The starting design was a 67-residue helical minibinder against a zinc finger CGNR domain-containing protein from Mumia.

Target: MHALTPDDVARLVNEWGTRARAEAGEDADPYPEPGSVGLPDGTEVDVLVRTADRLQTVFAASTPEQRIRRLDGLIAEAGLSVHLHGDDAGRAREEWEPASPADAVLVAALHTLTDVVVARGAAVLGVCEGVECVDVWIDGPRGRPRRYCCSQCGGRVRVAAHRRRNRLDER

Starting design: MLTPFQKEAIEDMEEFIEDFDESKKEFLKNLSFSEKRHFRRKLKIFIEYAGDEISEELYEEILELLK

Predicted complex (target, then binder):
Amino acid sequence: MHALTPDDVARLVNEWGTRARAEAGEDADPYPEPGSVGLPDGTEVDVLVRTADRLQTVFAASTPEQRIRRLDGLIAEAGLSVHLHGDDAGRAREEWEPASPADAVLVAALHTLTDVVVARGAAVLGVCEGVECVDVWIDGPRGRPRRYCCSQCGGRVRVAAHRRRNRLDER
Amino acid sequence: MLTPFQKEAIEDMEEFIEDFDESKKEFLKNLSFSEKRHFRRKLKIFIEYAGDEISEELYEEILELLK
């Protein structure tokens, strides 16, 4: 299975997830191509929707501790196995293998989220607090605790655009 | 009948499409996926309440850049 970036995981939840699509008014819109999150073109929409909705419950858990428990619960539900593969240089990588092919995307996403949470804690996962938005986010390696999926949702893009226009006019 | 958020979205979109140029195209191309999703929400509100203010051609171009 192709490795998913943290951004790919968040994008999967937000672009295919039932809650995020309904809140954005996109529930009747076409889904994006699976390639937008690095997945094969033949990946079934129903699989992505179900995966996104299960992953959303991790981000939506009320506390970092509950997010860890939900993530661990999904890992257990997937019944995955871990294998090591070596390269010609003697380096190893772990591969998380699903118990069922239907869970391949879920397991790849769980692997990515686990790496994030182990390295940076579960507080870096969250749900947007913006008006009419339930998009999920994964915080960057640095910065302050996040409340919004992006600055636009927090209203900063409008103010920044006004400030740039005003500065240009003054020049 | 419009919420403050909806009114703001319409005003932002009216300003953005005014004199649309390559600078604004590059702005859209450089948005993160989350920023693109937020912009699409504003665009949907704009189309619902002020859709006659934008040509079909410009709307489709903006929508394509927001994929």

Binder helix 3 made most of the contacts. Its Phe33 rested on a helix near the target's N-terminus, its Arg37, Arg40, Arg41 and Lys44 faced an acidic surface formed by target Glu15, Glu26, Asp29 and Asp135, and its His38 lay against target Cys150, Gln152 and Cys153. Binder helix 1 reached target Val131, Glu132 and Arg158. All structures and effects on binding described here were computed, not measured.

## H38Y + K42E

Binder His38 touched target Cys150 and Cys153 and hydrogen-bonded to the Gln152 backbone, while binder Lys42 had no steady partner. The variant was strongly disfavored by the calculation against the starting design, which served as the reference (the best design so far). No reliable pose emerged. Tyrosine may have been too bulky, although the charge reversal could also have contributed.

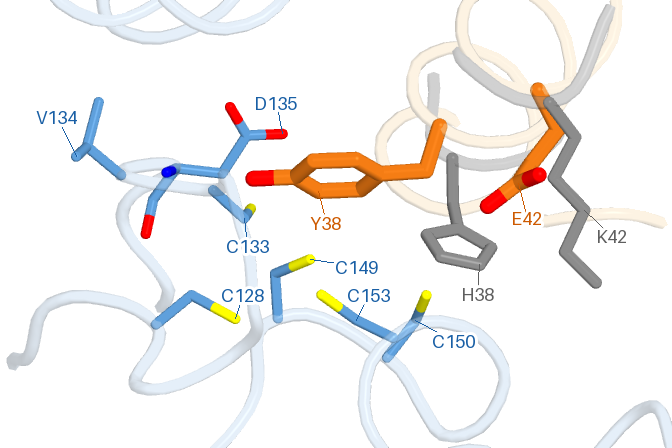
H38Y + K42E laid onto the reference pose near target Cys149, Cys150 and Cys153, with old side chains gray, new ones orange and target residues blue. Throughout, dashed lines are the polar contacts of just the one model drawn; the description keeps to bonds found in a majority of the models.

## E15W + R37N

Binder Glu15 lacked a stable contact, whereas Arg37 formed salt bridges with target Glu15, Glu26 and Asp135 and hydrogen-bonded to the Asn14 backbone. Predicted binding was far worse, and the binder could not be placed confidently. A short, neutral asparagine probably could not link those carboxylates.

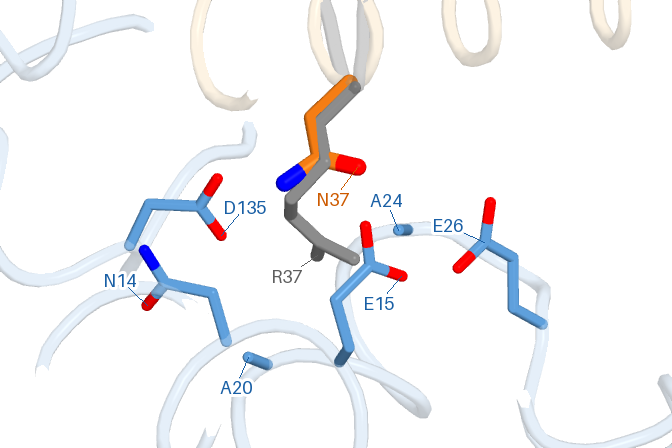
R37N overlaid on the reference pose among target Glu15, Glu26 and Asp135.

## F33Y + S34A + R41K

Binder Phe33 rested on target Ala10, Arg11 and Asn14, and Ser34 on target Cys149. Binder Arg41 met target Ala24, Cys133 and Asp135. Predicted binding was essentially unchanged, and the reference was kept. The tyrosine touched target Arg11 and hydrogen-bonded to Glu15, the alanine grazed Cys149, and the lysine retained the Asp135 salt bridge. These conservative substitutions apparently preserved enough of the original chemistry.

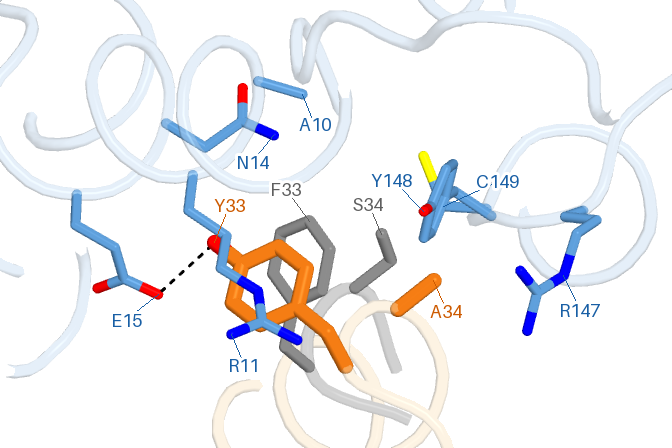
F33Y + S34A beside target Arg11, Glu15 and Cys149.

## S34V + F39H

Binder Ser34 sat against target Cys149, and binder Phe39 only brushed target Gln152. The calculation heavily disfavored the pair and gave no dependable pose. Branched valine may have crowded the contact, or losing phenylalanine may have disturbed the binder's own packing.

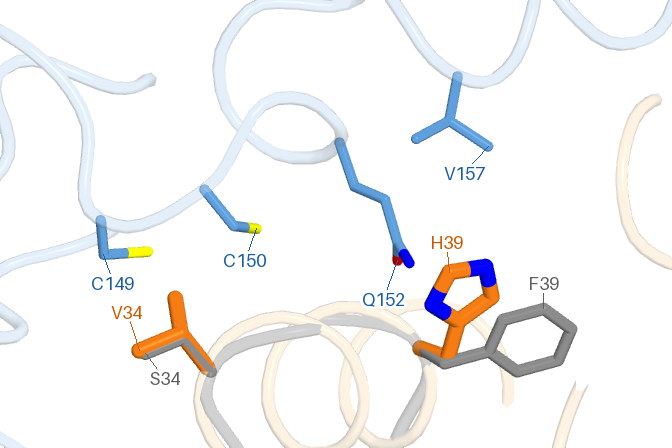
S34V + F39H placed on the reference pose near target Cys149 and Gln152.

## F33H + E35N

Binder Phe33 covered target Ala10, Arg11 and Asn14, while binder Glu35 lay against target Cys150 and Gln152. This variant was predicted to bind worse. The histidine hydrogen-bonded to target Arg11 and Glu15, and the asparagine to target Ser151 and Gln152, but binder Arg37 and Arg40 lost salt bridges. The added hydrogen bonds seemingly did not repay the lost packing and charge pairing.

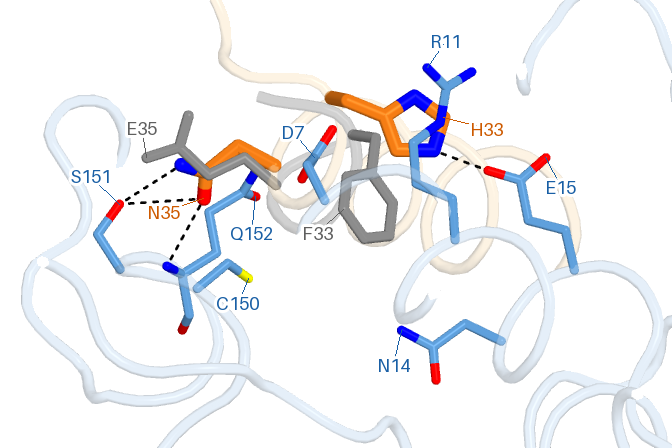
F33H + E35N with target Arg11, Glu15, Ser151 and Gln152.

## Q6R + F33W

Gln6, in binder helix 1, had no regular partner, and Phe33 contacted target Ala10, Arg11 and Asn14. Strongly favored by the calculation, this variant became the reference. Binder Arg6 formed a salt bridge with target Glu132. Trp33 kept the phenylalanine's contacts and added packing and a hydrogen bond with target Asp7, plausibly because indole offers both a broad face and an NH donor. Neighboring contacts also rearranged, and neither substitution could be credited alone.

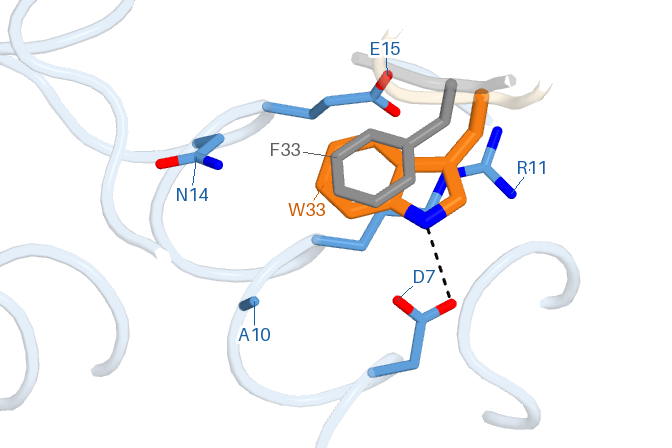
F33W against target Asp7, Ala10, Arg11 and Asn14.

## E11I + R37N

In the new reference, binder Glu11 had no persistent contact, while Arg37 paired with target Glu26 and Asp135 and hydrogen-bonded to the Asn14 and Ala20 backbones. The variant was predicted to bind far worse and had no reliable pose. R37N had now fared badly with different companions, suggesting that the arginine mattered.

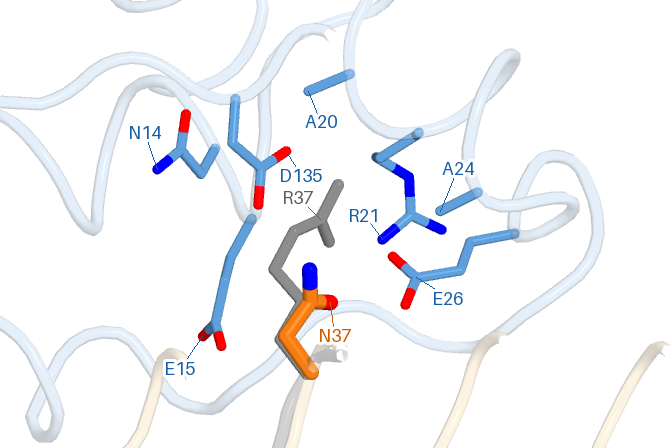
R37N superimposed on the reference pose near target Asn14, Ala20, Glu26 and Asp135.

## R6Q + E11F + E14W

Of these binder helix 1 residues, only Arg6 had a steady partner, target Glu132. Computed binding was much worse. None of the new side chains engaged the target consistently, the pose shifted, and binder Glu8 traded target Arg156 for Arg158. Losing the Glu132 salt bridge may have hurt, as may removing negative charge near an arginine-rich stretch of the target.

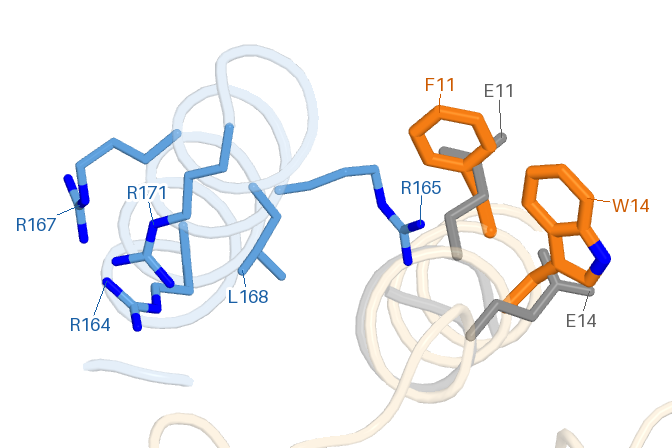
E11F + E14W with target Arg164, Arg167 and Leu168.

## E11Q + W33I + Y49W

Binder Trp33 spanned target Asp7, Ala10, Arg11 and Asn14, while binder Glu11 and Tyr49 had no lasting contacts. The calculation disfavored the variant. Gln11 reached target Arg164 and Leu168, and Trp49 reached target Arg171, but Ile33 retained only target Arg11. The peripheral gains probably could not offset losing the indole and the salt bridge from binder Glu8 to target Arg156.

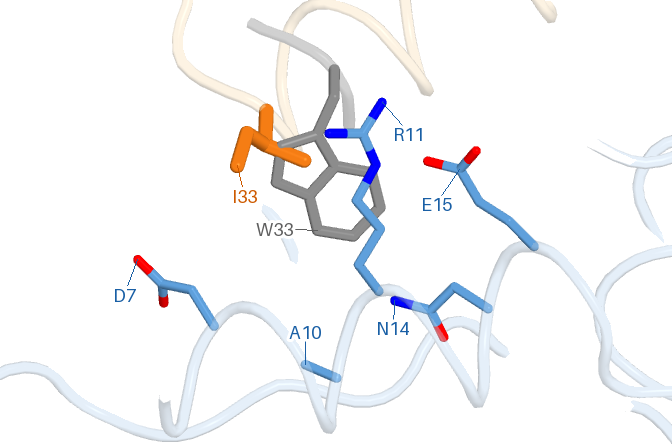
W33I beside target Asp7, Arg11 and Asn14.

## F5R + W33F

Binder Phe5 leaned on target Val131 and Glu132, and Trp33 lay along the target helix from Asp7 to Asn14. Predicted binding fell sharply, leaving no trustworthy pose. Phenylalanine cannot hydrogen-bond to Asp7 as indole did, and arginine may have been a poor replacement for a ring against Val131.

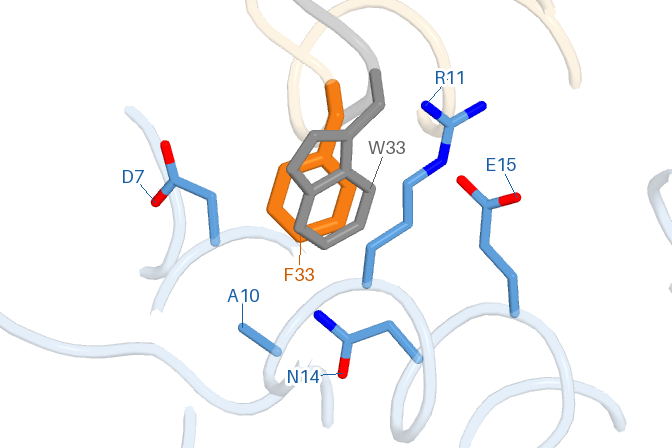
W33F near target Asp7, Ala10 and Arg11.

## F5Y + S34A + K42E

Binder Phe5 touched target Val131 and Glu132, Ser34 hydrogen-bonded to the target's Cys149 backbone, and binder Lys42 had no settled contact. The variant was predicted to bind better and became the reference. In a shifted pose, Tyr5 kept the ring's contacts and added target Arg156, which also formed a salt bridge with binder Glu42. Ala34 only skimmed target Cys149 and Cys150. Engaging Arg156 was the likely benefit, which also made H38Y the likelier culprit in H38Y + K42E.

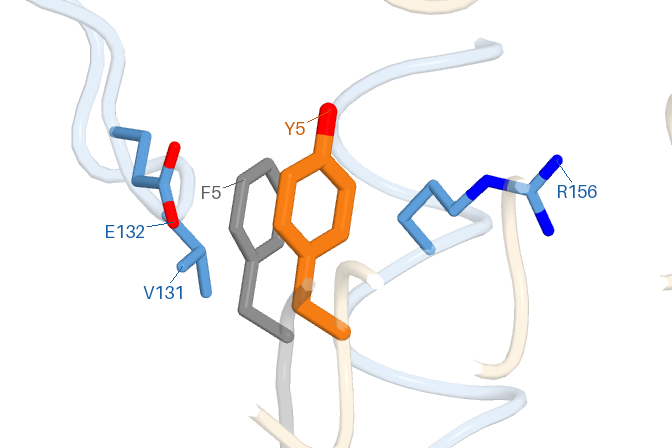
F5Y with target Val131, Glu132 and Arg156.

## K7Y + W33N + R37Y

Binder Lys7 had no stable partner, Trp33 covered target Asp7, Ala10, Arg11 and Asn14, and binder Arg37 bridged target Glu26 and Asp135. The calculation strongly disfavored this combination, and its placement was uncertain. Removing a large packing surface and a central positive charge together probably undermined helix 3's hold.

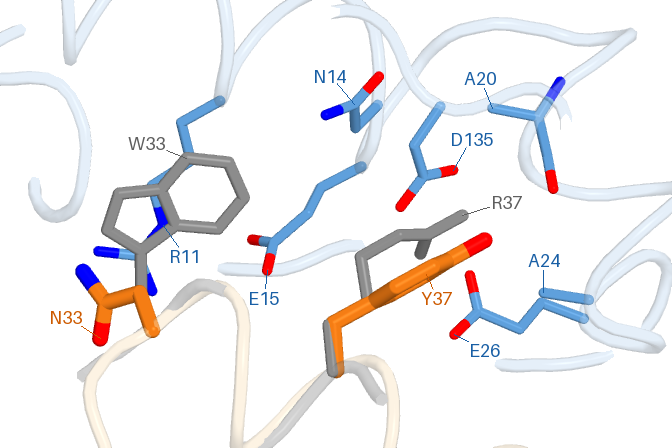
W33N + R37Y laid onto the reference pose near target Arg11, Asn14, Glu26 and Asp135.

## P4E + L63Y

Neither Pro4 in binder helix 1 nor Leu63 in helix 4 touched the target consistently. The pair was favored by the calculation and carried forward as the reference. Glu4 formed a salt bridge with target Arg163, Tyr63 hydrogen-bonded to target Glu26 and Asp29, and binder Arg37 regained its salt bridge with target Glu15. Either substitution may have helped by extending the interface without sacrificing its center.

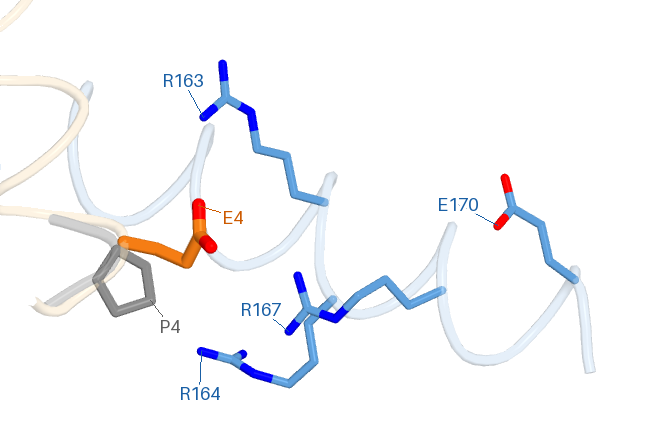
P4E near target Arg163 and Arg167.

## Y5R + W33F

Binder Tyr5 contacted target Val131, Glu132 and Arg156, while Trp33 covered the target's N-terminal helix and hydrogen-bonded to its Asp7. Modelled binding was worse. Arg5 formed a salt bridge with target Glu132 but lost the ring's packing, and Phe33 touched only target Arg11 and Glu15. Reduced surface coverage at either position could explain the decline.

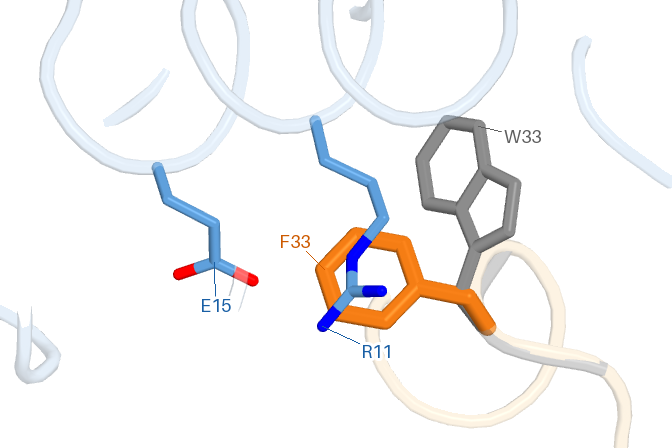
W33F with target Arg11 and Glu15, the old binder laid onto the new pose.

## T3P + R37H

Thr3, in a binder loop, grazed target Glu132. Binder Arg37 paired with target Glu15, Glu26 and Asp135 and hydrogen-bonded to the Asn14 and Ala20 backbones. The variant was predicted to bind much worse. Pro3 had no steady contact, and His37 hydrogen-bonded to target Asn14 and Asp135 but made no salt bridges. Histidine probably lacked the necessary reach and charge.

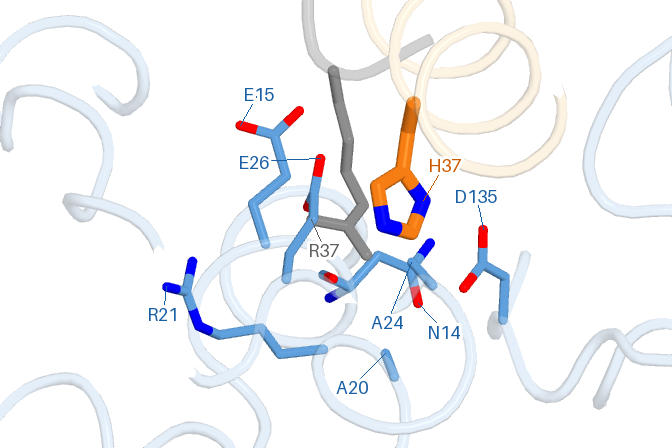
R37H among target Asn14, Glu15, Glu26 and Asp135.

## W33F + R37L

Binder Trp33 and Arg37 both touched target Asn14, the former also reaching target Asp7 and the latter the acidic cluster. This variant was heavily disfavored by the calculation, with no convincing pose. Besides the smaller ring at position 33, a likely cost was putting nonpolar leucine among carboxylates.

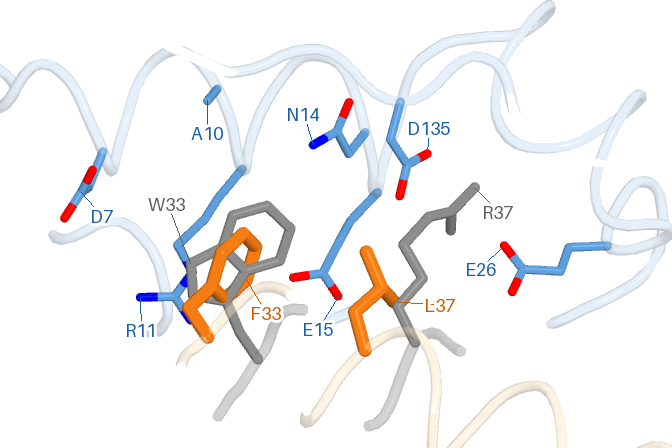
W33F + R37L with target Asp7, Asn14, Glu26 and Asp135.

## A9E + H38V + Y63H

Binder Ala9 brushed target Arg156, His38 rested on target Cys150, Gln152 and Cys153, and binder Tyr63 hydrogen-bonded to target Glu26 and Asp29. Predicted binding was far worse. Binder Glu9 and His63 found no steady partners, Val38 lost target Cys150, and binder Tyr5, Glu8 and Asp12 lost interactions with target Arg156. The shorter side chains at 38 and 63 may have fallen short, but no single cause could be isolated.

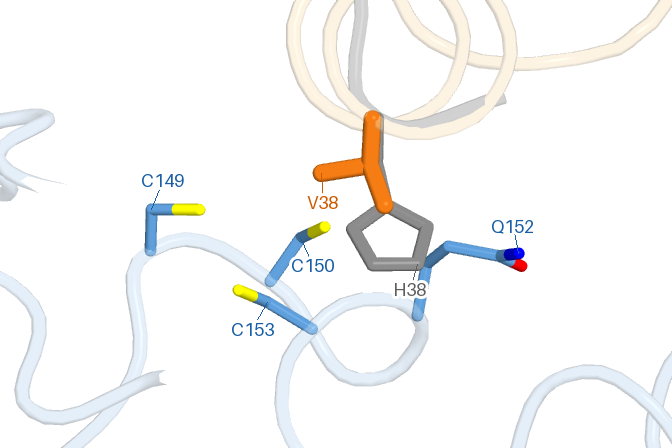
H38V near target Cys150, Gln152 and Cys153, the old binder laid onto the new pose.

## The best design and what the target wants

The best design came from the P4E + L63Y variant and carried P4E + F5Y + Q6R + F33W + S34A + K42E + L63Y. It had a confidently modelled interface and was predicted to bind far better than the start.

Final design: MLTEYRKEAIEDMEEFIEDFDESKKEFLKNLSWAEKRHFRRELKIFIEYAGDEISEELYEEIYELLK

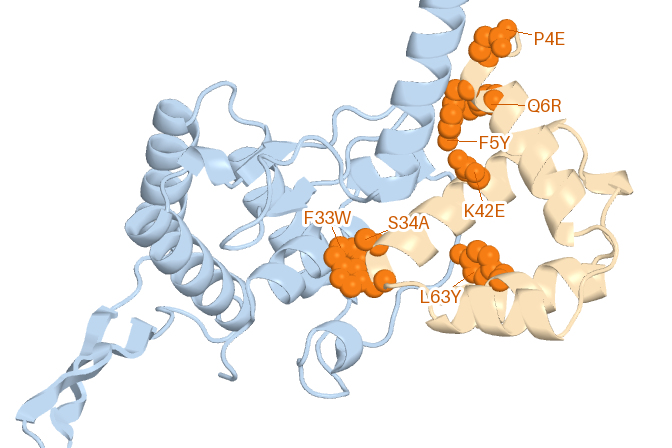
The final complex, with the target pale blue, the binder pale orange and side chains that differ from the start as orange spheres.

The predictions favored an interface centered on binder helix 3: tryptophan at 33 to cover the target's N-terminal helix and hydrogen-bond to its Asp7, arginine at 37 to reach target Glu15, Glu26 and Asp135, and histidine at 38 against the target's cysteines. Binder Arg40 and Lys44 added salt bridges but were never varied.

Around that center, the favored designs matched local chemistry, with an aromatic ring at 5 against target Val131, arginine at 6 for target Glu132, glutamates at 4 and 42 for target Arg163 and Arg156, and tyrosine at 63 for target Glu26 and Asp29. Because substitutions always came in groups, these individual preferences remain inferences. The calculations argued against replacing binder Arg37 or His38, shrinking Trp33, putting arginine at 5, or trading central contacts for peripheral ones.